# Antibody variants against a DUF722 domain-containing protein

The target is a DUF722 domain-containing protein. Its site is largely helical: two stretches and a short loop, mixing hydrophobic and charged side chains.

Target sequence: MADRIDSILRDYFSGRLELKIKQREYEIRNDRGPTDENIGGGKALNKHNRPVEDMRIRIDEDGYYKKLMKQKEDIERWIATFEPEKQKVVRYYYASKAVTWTKVAQQFHISESTAKSWRVEIKHILATVL

Starting antibody Fv: VH: QVQLQESGPGLVKPSETLSLTCTVSGFSVSDAFLHWVRQAPGKGLEWLGVIRPDGRTDYNTPFTSRLTISVDTSKNQFSLKLSSVTAADTAVYYCARSSPLRFDHWGQGTLVTVSS VL: EIVLTQSPDFQSVTPKEKVTITCRASQSGSRLLHWYQQKPDQSPKLLIKHASMLHSGIPSRFSGSGSGTDFTLTINSLEAEDAATYYCQQLGLNTSTFGQGTKLEIK

This is the structural model for those sequences.
């Protein structure tokens, strides 16, 4: 059954979450400077004079960027609590929708039943803490 | 088969450093979250701290200035050092593994008495 | 910061009775709640993981429920071997705390 946790895991392990983060950072870096610089007439036209550290601060304070980074950090921290073999199985399974349980079983030399049980356990824990 | 076993001196003098080692087998110290828990005689369980696979540690607040948890990968061991001990540190000390953050394997525990 | 308060601290019970032990957290958070059994001179043993999941090898007379700040361990038909001290635990990524314990004795 696909649910909220499946979507979170899929976004993370397929690479979609990282792409969203990089796209948001790109949008912020390539946006014009603060509105007061644009309102002040020629300041936006004078190219944004912000130091490199000001741009990093602007990115880090962005609401959507912070949401995406929190999602990434939370997933990474909780996944790290599982046994390495379970981490590898989840990473492999959620990397692409083309991955079947038969492929998982073959790749890791475990039964399909075992692999599915590990997924169920991981999803239960993540539903509690995410 | 997963096993954890505490070892170290059973008697430590006040103001000295309590030093314990947990030897593990059936898994690598670099693959799990590893904890120390203690229990004073007749009292409840008290979590002391954790060391993670990446080497980061977190300590229970009362112990942040006195406690060090470290790992020795070559010996497949992790250890506890608690400085400036007093009689209040007399306890049975347990090492434990979490996977995920539930203690599914515990050592047998070792009593450490702090006395002059 | 997080305090887990168990109730009762002590209970003397007759075999076959239903026993309920509660655990209340002082605040909610992203933490996992577990129950342990500890018999005299033994290490704690995991009973219930993730609030409600029975650990492997644990008799079905044990069950757990609850979420947020209020959790319950239930022993539906007490056996003599269930005389022990029971602890709840919340364990997060950076910290853990145990309840003060509930001692069960058999009449």
């Amino acid at each position: 059954m696909a649910d909220r946790i499946d979507s979170i895991l899929r976004d993370y392990f397929s690479g979609r979450l990282e792409l969203k983060i990089k796209q948001r950072e790109y949008e912020i870096r390539n946006d014009r400077g603060p509105t007061d610089e644009n309102i002040g007439g020629g300041k936006a036209l004078n190219k944004h004079n912000r130091p490199v550290e000001d741009m990093r601060i602007r990115i880090d304070e962005d609401g959507y960027y912070k949401k995406l980074m929190k999602q990434k950090e939370d997933i990474e921290r909780w996944i790290a609590t599982f046994e390495p073999e379970k981490q590898k199985v989840v990473r492999y399974y959620y990397a692409s929708k083309a991955v079947t349980w038969t492929k998982v079983a073959q790749q890791f030399h475990i039964s399909e039943s075992t692999a599915k049980s590990w997924r169920v356990e991981i999803k239960h824990i993540l539903a509690t803490v995410l | 088969q997963v096993q954890l076993q505490e070892s170290g001196p059973g008697l430590v003098k006040p103001s000295e450093t309590l030093s314990l080692t947990c030897t593990v087998s059936g898994f690598s110290v670099s693959d799990a979250f590893l904890h120390w828990v203690r229990q004073a005689p007749g009292k409840g369980l008290e979590w002391l701290g954790v060391i993670r696979p990446d080497g980061r540690t977190d300590y229970n607040t009362p112990f942040t200035s006195r406690l060090t948890i470290s790992v020795d990968t070559s010996k497949n061991q992790f250890s506890l050092k608690l400085s400036s001990v007093t009689a209040a540190d007399t306890a049975v000390y347990y090492c434990a593994r979490s996977s995920p953050l539930r203690f599914d394997h515990w050592g047998q525990g070792t009593l450490v008495t702090v006395s002059s | 910061e997080i305090v887990l308060t168990q109730s009762p601290d002590f209970q003397s019970v007759t075999p076959k009775e239903k026993v309920t032990i509660t655990c209340r957290a002082s605040q909610s958070g992203s933490r996992l709640l577990h129950w342990y059994q500890q018999k005299p001179d033994q290490s704690p043993k995991l009973l219930i993981k993730h609030a409600s999941m029975l650990h492997s090898g644990i008799p079905s007379r044990f069950s757990g429920s609850g979420s947020g700040t209020d959790f319950t361990l239930t022993i539906n038909s007490l056996e003599a071997e269930d005389a022990a001290t029971y602890y709840c635990q919340q364990l997060g990524l950076n910290t853990s705390t145990f309840g003060q314990g509930t001692k069960l004795e058999i009449k």

All structures and binding outcomes here are computed, not measured. Numbering is sequential along each chain, and residues without a heavy-chain or light-chain label belong to the target.

## Round 1: heavy-chain P100S

Predicted affinity rises with heavy-chain P100S, which is kept. In CDR-H3, proline rests against Thr81, Phe82 and Ile125. Serine retains Phe82, hydrogen-bonds to Glu83 and makes a backbone-to-backbone hydrogen bond with Thr81. The gain plausibly comes from its hydroxyl and backbone NH, both of which proline lacks.

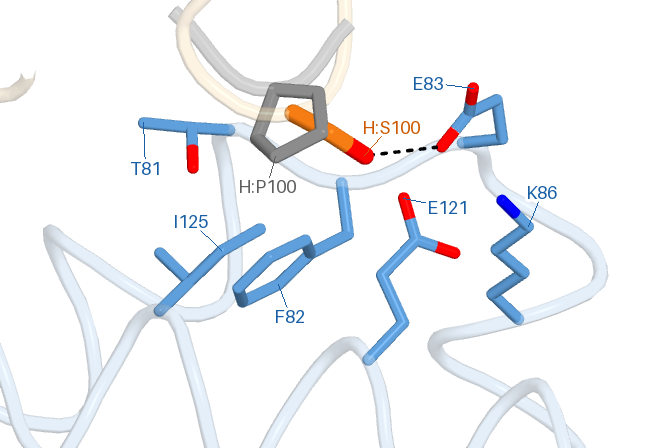
Heavy-chain P100S, with the old side chain gray, the new one orange and target residues, including Thr81, Phe82 and Glu83, blue. These views use one predicted model apiece and draw its polar contacts as dashes; the description keeps to bonds found in a majority of the models.

## Round 2: heavy-chain D31Y, light-chain N94W

Heavy-chain D31Y with light-chain N94W ranks lower than the best design so far and is dropped. Tyrosine settles against Pro84, which aspartate only grazes, while tryptophan trades a faint Arg77 contact for Ala80 and Thr81. The backbone bond between heavy-chain Ser100 and Thr81 disappears, perhaps outweighing the added packing.

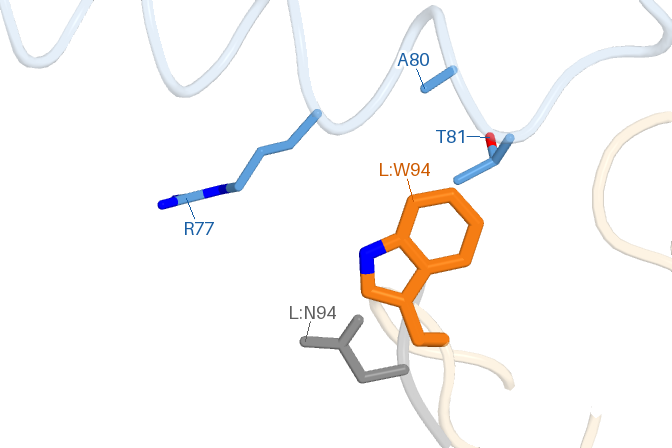
Light-chain N94W near Arg77, Ala80 and Thr81, with the old binder overlaid on the new pose.

## Round 3: heavy-chain L101F, light-chain L93Q

Combining heavy-chain L101F and light-chain L93Q makes predicted affinity fall sharply, so both leucines stay. The heavy-chain leucine lies against Trp78 and Thr81, the light-chain one against Arg77 and Trp78. The variant cannot be placed reliably, leaving no new contacts to interpret.

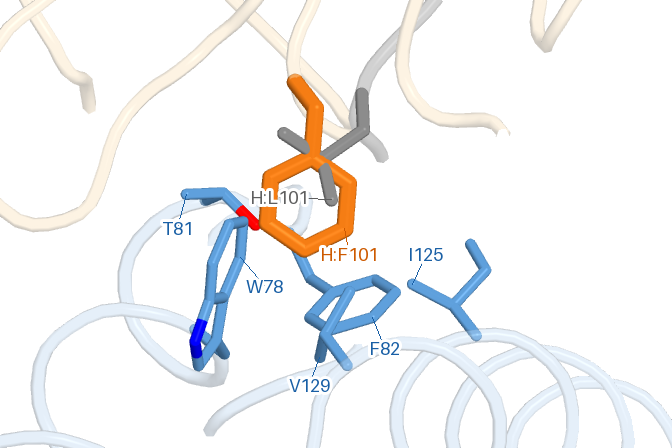
Heavy-chain L101F with Trp78, Thr81 and Ile125.

## Round 4: heavy-chain R102Y

Heavy-chain R102Y ranks about the same and is not adopted. Arginine forms a salt bridge with Glu121 but sits near the positive Lys86; tyrosine merely brushes Glu83 and Glu121. Losing an attraction and a repulsion together may balance out, and new light-chain contacts with His124 may also compensate.

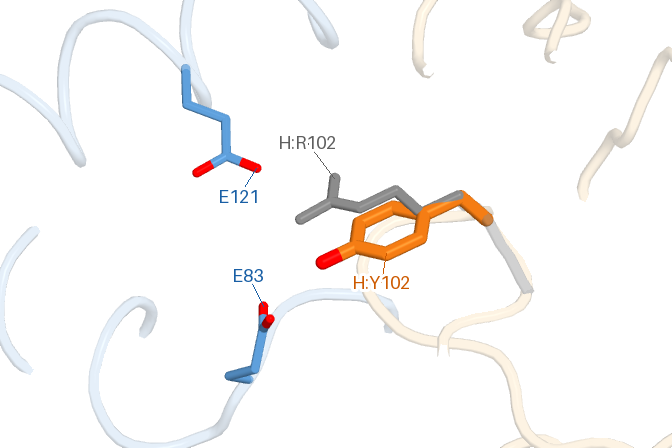
Heavy-chain R102Y beside Glu83 and Glu121.

## Round 5: heavy-chain L101R, light-chain H50W

With heavy-chain L101R and light-chain H50W, the antibody is predicted to bind worse, and neither is kept. Arginine contacts Thr81 and Ile125 but gives up Trp78, while tryptophan covers His124 and Ile125 as histidine does. Placing a charge on hydrophobic surface may be costly, as may losing the backbone bond from heavy-chain Ser100 to Thr81.

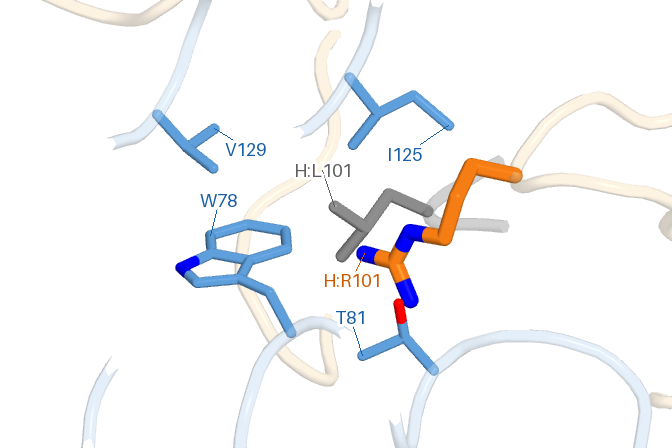
Heavy-chain L101R among Trp78, Thr81 and Ile125.

## Round 6: heavy-chain L101Y, light-chain N94D

Heavy-chain L101Y plus light-chain N94D ranks far lower and is discarded. Tyrosine keeps leucine's contacts with Trp78 and Thr81, and aspartate turns a marginal Arg77 contact into a salt bridge. Light-chain Ser30 loses Trp78, but the contacts do not explain so large a fall.

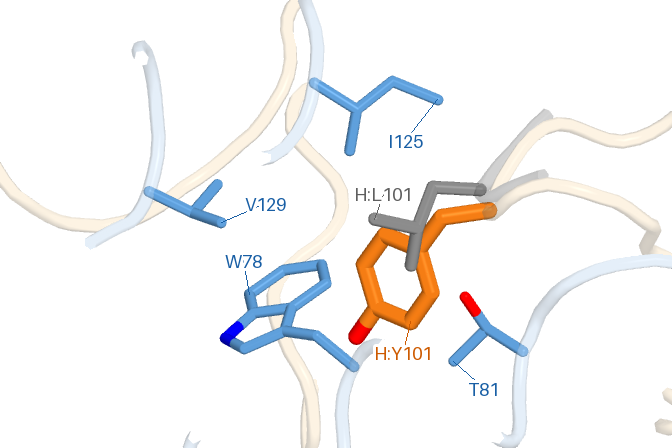
Heavy-chain L101Y beside Trp78 and Thr81.

## Round 7: heavy-chain A32Y, light-chain L32I

The variant with heavy-chain A32Y and light-chain L32I is predicted to bind better, and both carry forward. In CDR-H1, alanine has no stable contact, whereas tyrosine reaches Glu83 and Pro84. Nearby, heavy-chain Asp31 gains packing against Pro84 and heavy-chain Ser99 a hydrogen bond to Glu83. Isoleucine, like leucine, meets Ile125, Thr128 and Val129. Fuller coverage around the target's loop may help, though neither change is tested alone.

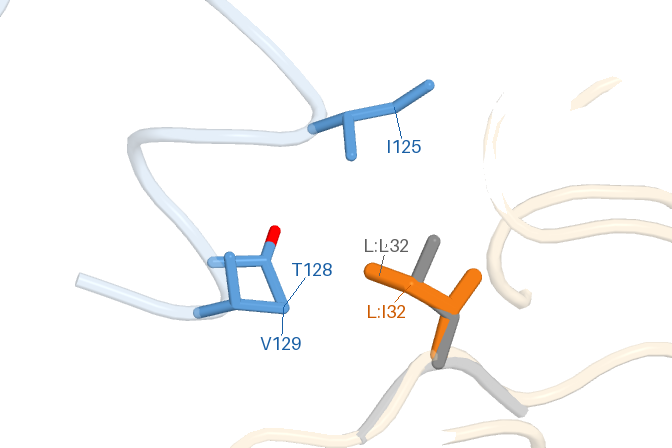
Light-chain L32I against Ile125, Thr128 and Val129.

## Round 8: heavy-chain S100Y, light-chain N94D

Heavy-chain S100Y and light-chain N94D together rank far lower and are dropped. Tyrosine keeps the Thr81 backbone bond and extends to Lys86, Glu121, Ile122 and Ile125; aspartate, like asparagine, hardly reaches Arg77. However, heavy-chain positions 99 and 100 both lose their hydrogen bonds to Glu83, suggesting that broader contact cannot replace these polar interactions.

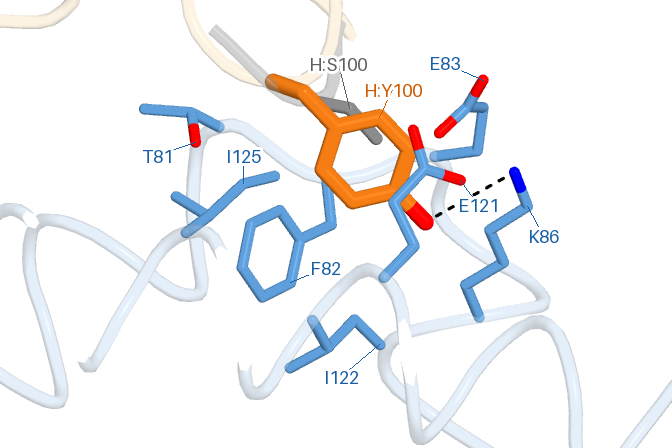
Heavy-chain S100Y among Phe82, Glu83, Lys86 and Glu121.

## Round 9: heavy-chain S99N, light-chain L93E

With heavy-chain S99N and light-chain L93E, predicted affinity falls steeply, and neither is retained. Asparagine still touches Glu83 but lacks serine's hydrogen bond. Glutamate occupies leucine's place against Arg77 and Trp78 without forming a salt bridge. Both the missing bond and a charge beside the aromatic ring could contribute.

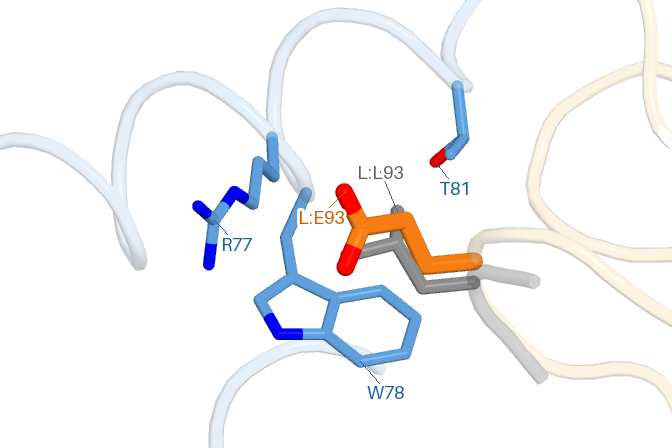
Light-chain L93E near Arg77, Trp78 and Thr81.

## Round 10: heavy-chain R102Y, light-chain N94S

Pairing heavy-chain R102Y with light-chain N94S ranks lower, so both are set aside. Tyrosine again removes the Glu121 salt bridge and the Lys86 repulsion, while serine loses asparagine's slight contact with Arg77. Round 4 points toward the serine as the cost, although the surrounding design now differs.

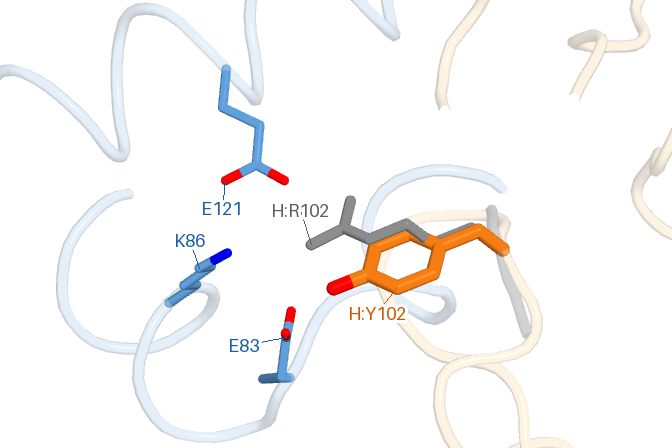
Heavy-chain R102Y with Glu83, Lys86 and Glu121.

## Round 11: heavy-chain L101F, light-chain S30V

Heavy-chain L101F with light-chain S30V is predicted to bind far worse and is discarded. In the best design so far, the leucine touches Trp78, Thr81 and Ile125, and the serine hydrogen-bonds to the Val129 backbone. Phenylalanine may fit poorly and valine has no hydroxyl, but without a dependable modelled complex these explanations are conjecture.

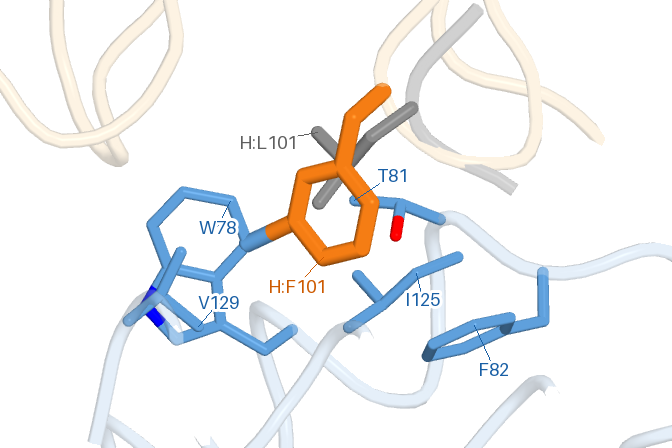
Heavy-chain L101F with Trp78, Phe82 and Val129.

## Round 12: light-chain L93Q and N94T

Light-chain L93Q and N94T make predicted affinity fall and are not kept. Glutamine preserves leucine's packing against Arg77 and Trp78 and adds a hydrogen bond to Arg77; threonine loses asparagine's glancing contact there. The new bond may not repay the cost of removing water from a polar side chain.

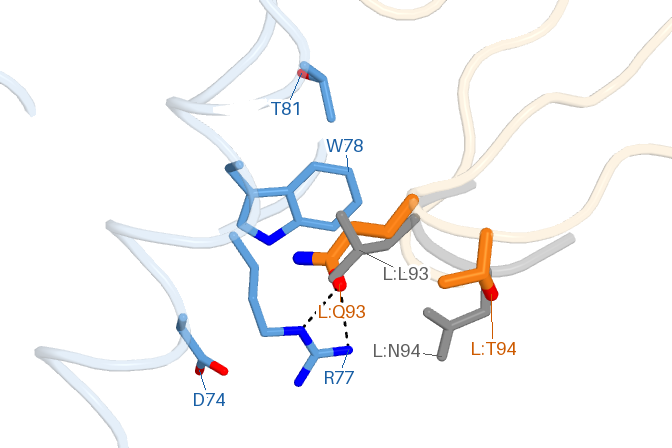
Light-chain L93Q and N94T near Asp74, Arg77 and Trp78.

## Round 13: light-chain R31A and L93F

With light-chain R31A and L93F, predicted affinity rises, and both carry forward. Alanine, like arginine, only skims Thr128 and Val129. In CDR-L3, phenylalanine keeps Arg77 and Trp78 and adds Thr81. A larger nonpolar face plausibly suits this helix, though its effect is not isolated.

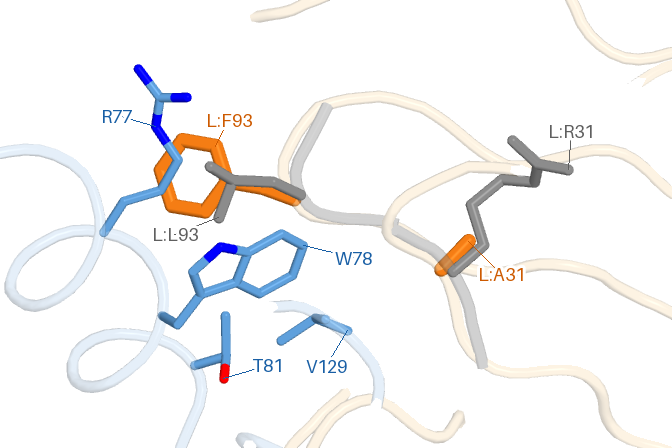
Light-chain L93F and R31A with Arg77, Trp78, Thr81 and Val129.

## Round 14: heavy-chain S99Y and L101I

Heavy-chain S99Y and L101I rank far lower and are dropped. Tyrosine spreads from Thr81 to Pro84 but forfeits serine's hydrogen bond to Glu83, and heavy-chain Tyr32 loses Pro84. Isoleucine holds Trp78 and Thr81 but not Ile125. Extra bulk and altered branching may both disturb the fit of CDR-H3.

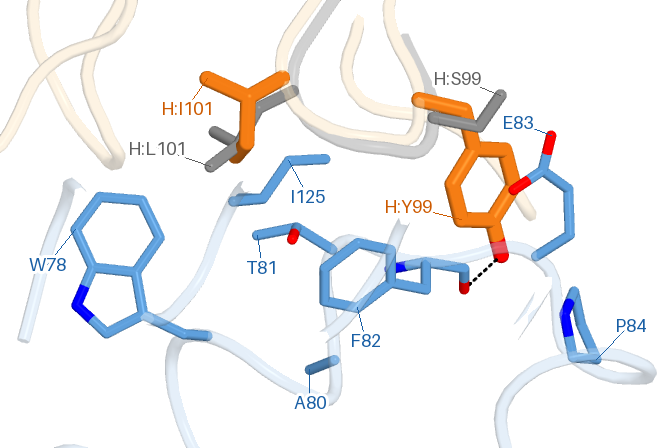
Heavy-chain S99Y and L101I among Trp78, Thr81, Glu83 and Ile125.

## Round 15: heavy-chain Y32R, light-chain A31R

Heavy-chain Y32R and light-chain A31R leave predicted affinity about level and are not adopted. The heavy-chain arginine keeps Glu83 but not Pro84, and the light-chain arginine stays peripheral near Thr128 and Val129. Heavy-chain Ser99 loses its Glu83 hydrogen bond and heavy-chain Leu101 loses Ile125, so those losses alone probably do not explain rounds 9 and 14.

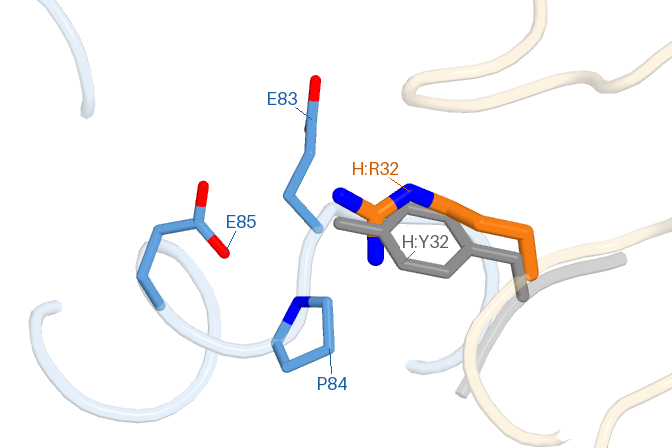
Heavy-chain Y32R beside Glu83, Pro84 and Glu85.

## Heavy-chain A32Y and P100S with light-chain R31A, L32I and L93F

The round 13 design is the best overall. It ranks far higher than the start, and its interface is predicted with confidence.

Final sequence: VH: QVQLQESGPGLVKPSETLSLTCTVSGFSVSDYFLHWVRQAPGKGLEWLGVIRPDGRTDYNTPFTSRLTISVDTSKNQFSLKLSSVTAADTAVYYCARSSSLRFDHWGQGTLVTVSS VL: EIVLTQSPDFQSVTPKEKVTITCRASQSGSAILHWYQQKPDQSPKLLIKHASMLHSGIPSRFSGSGSGTDFTLTINSLEAEDAATYYCQQLGFNTSTFGQGTKLEIK

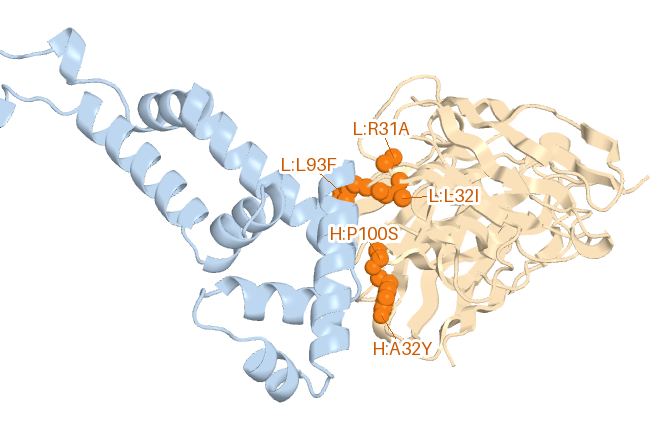
The final complex, with the target pale blue, the binder pale orange and side chains that differ from the start as orange spheres.

## What the predictions favor

Around Thr81 to Glu83, the predictions favor small hydrogen-bonding residues: serine at heavy-chain 99 and 100. Heavy-chain 32 appears to suit a side chain long enough to reach Glu83.

Across Trp78, Thr81, Ile125 and Val129, they favor well-fitted hydrophobic groups: heavy-chain Leu101, light-chain Phe93 and light-chain Ile32. Light-chain Ser30 adds a hydrogen bond to the Val129 backbone, while light-chain 31 and heavy-chain 102 look more tolerant.

They disfavor tyrosine at heavy-chain 99 or 100, polar residues at light-chain 93, and the replacements tried for heavy-chain Leu101 and light-chain Asn94, although all these warnings rest on paired changes. Added contacts alone do not reliably raise predicted affinity.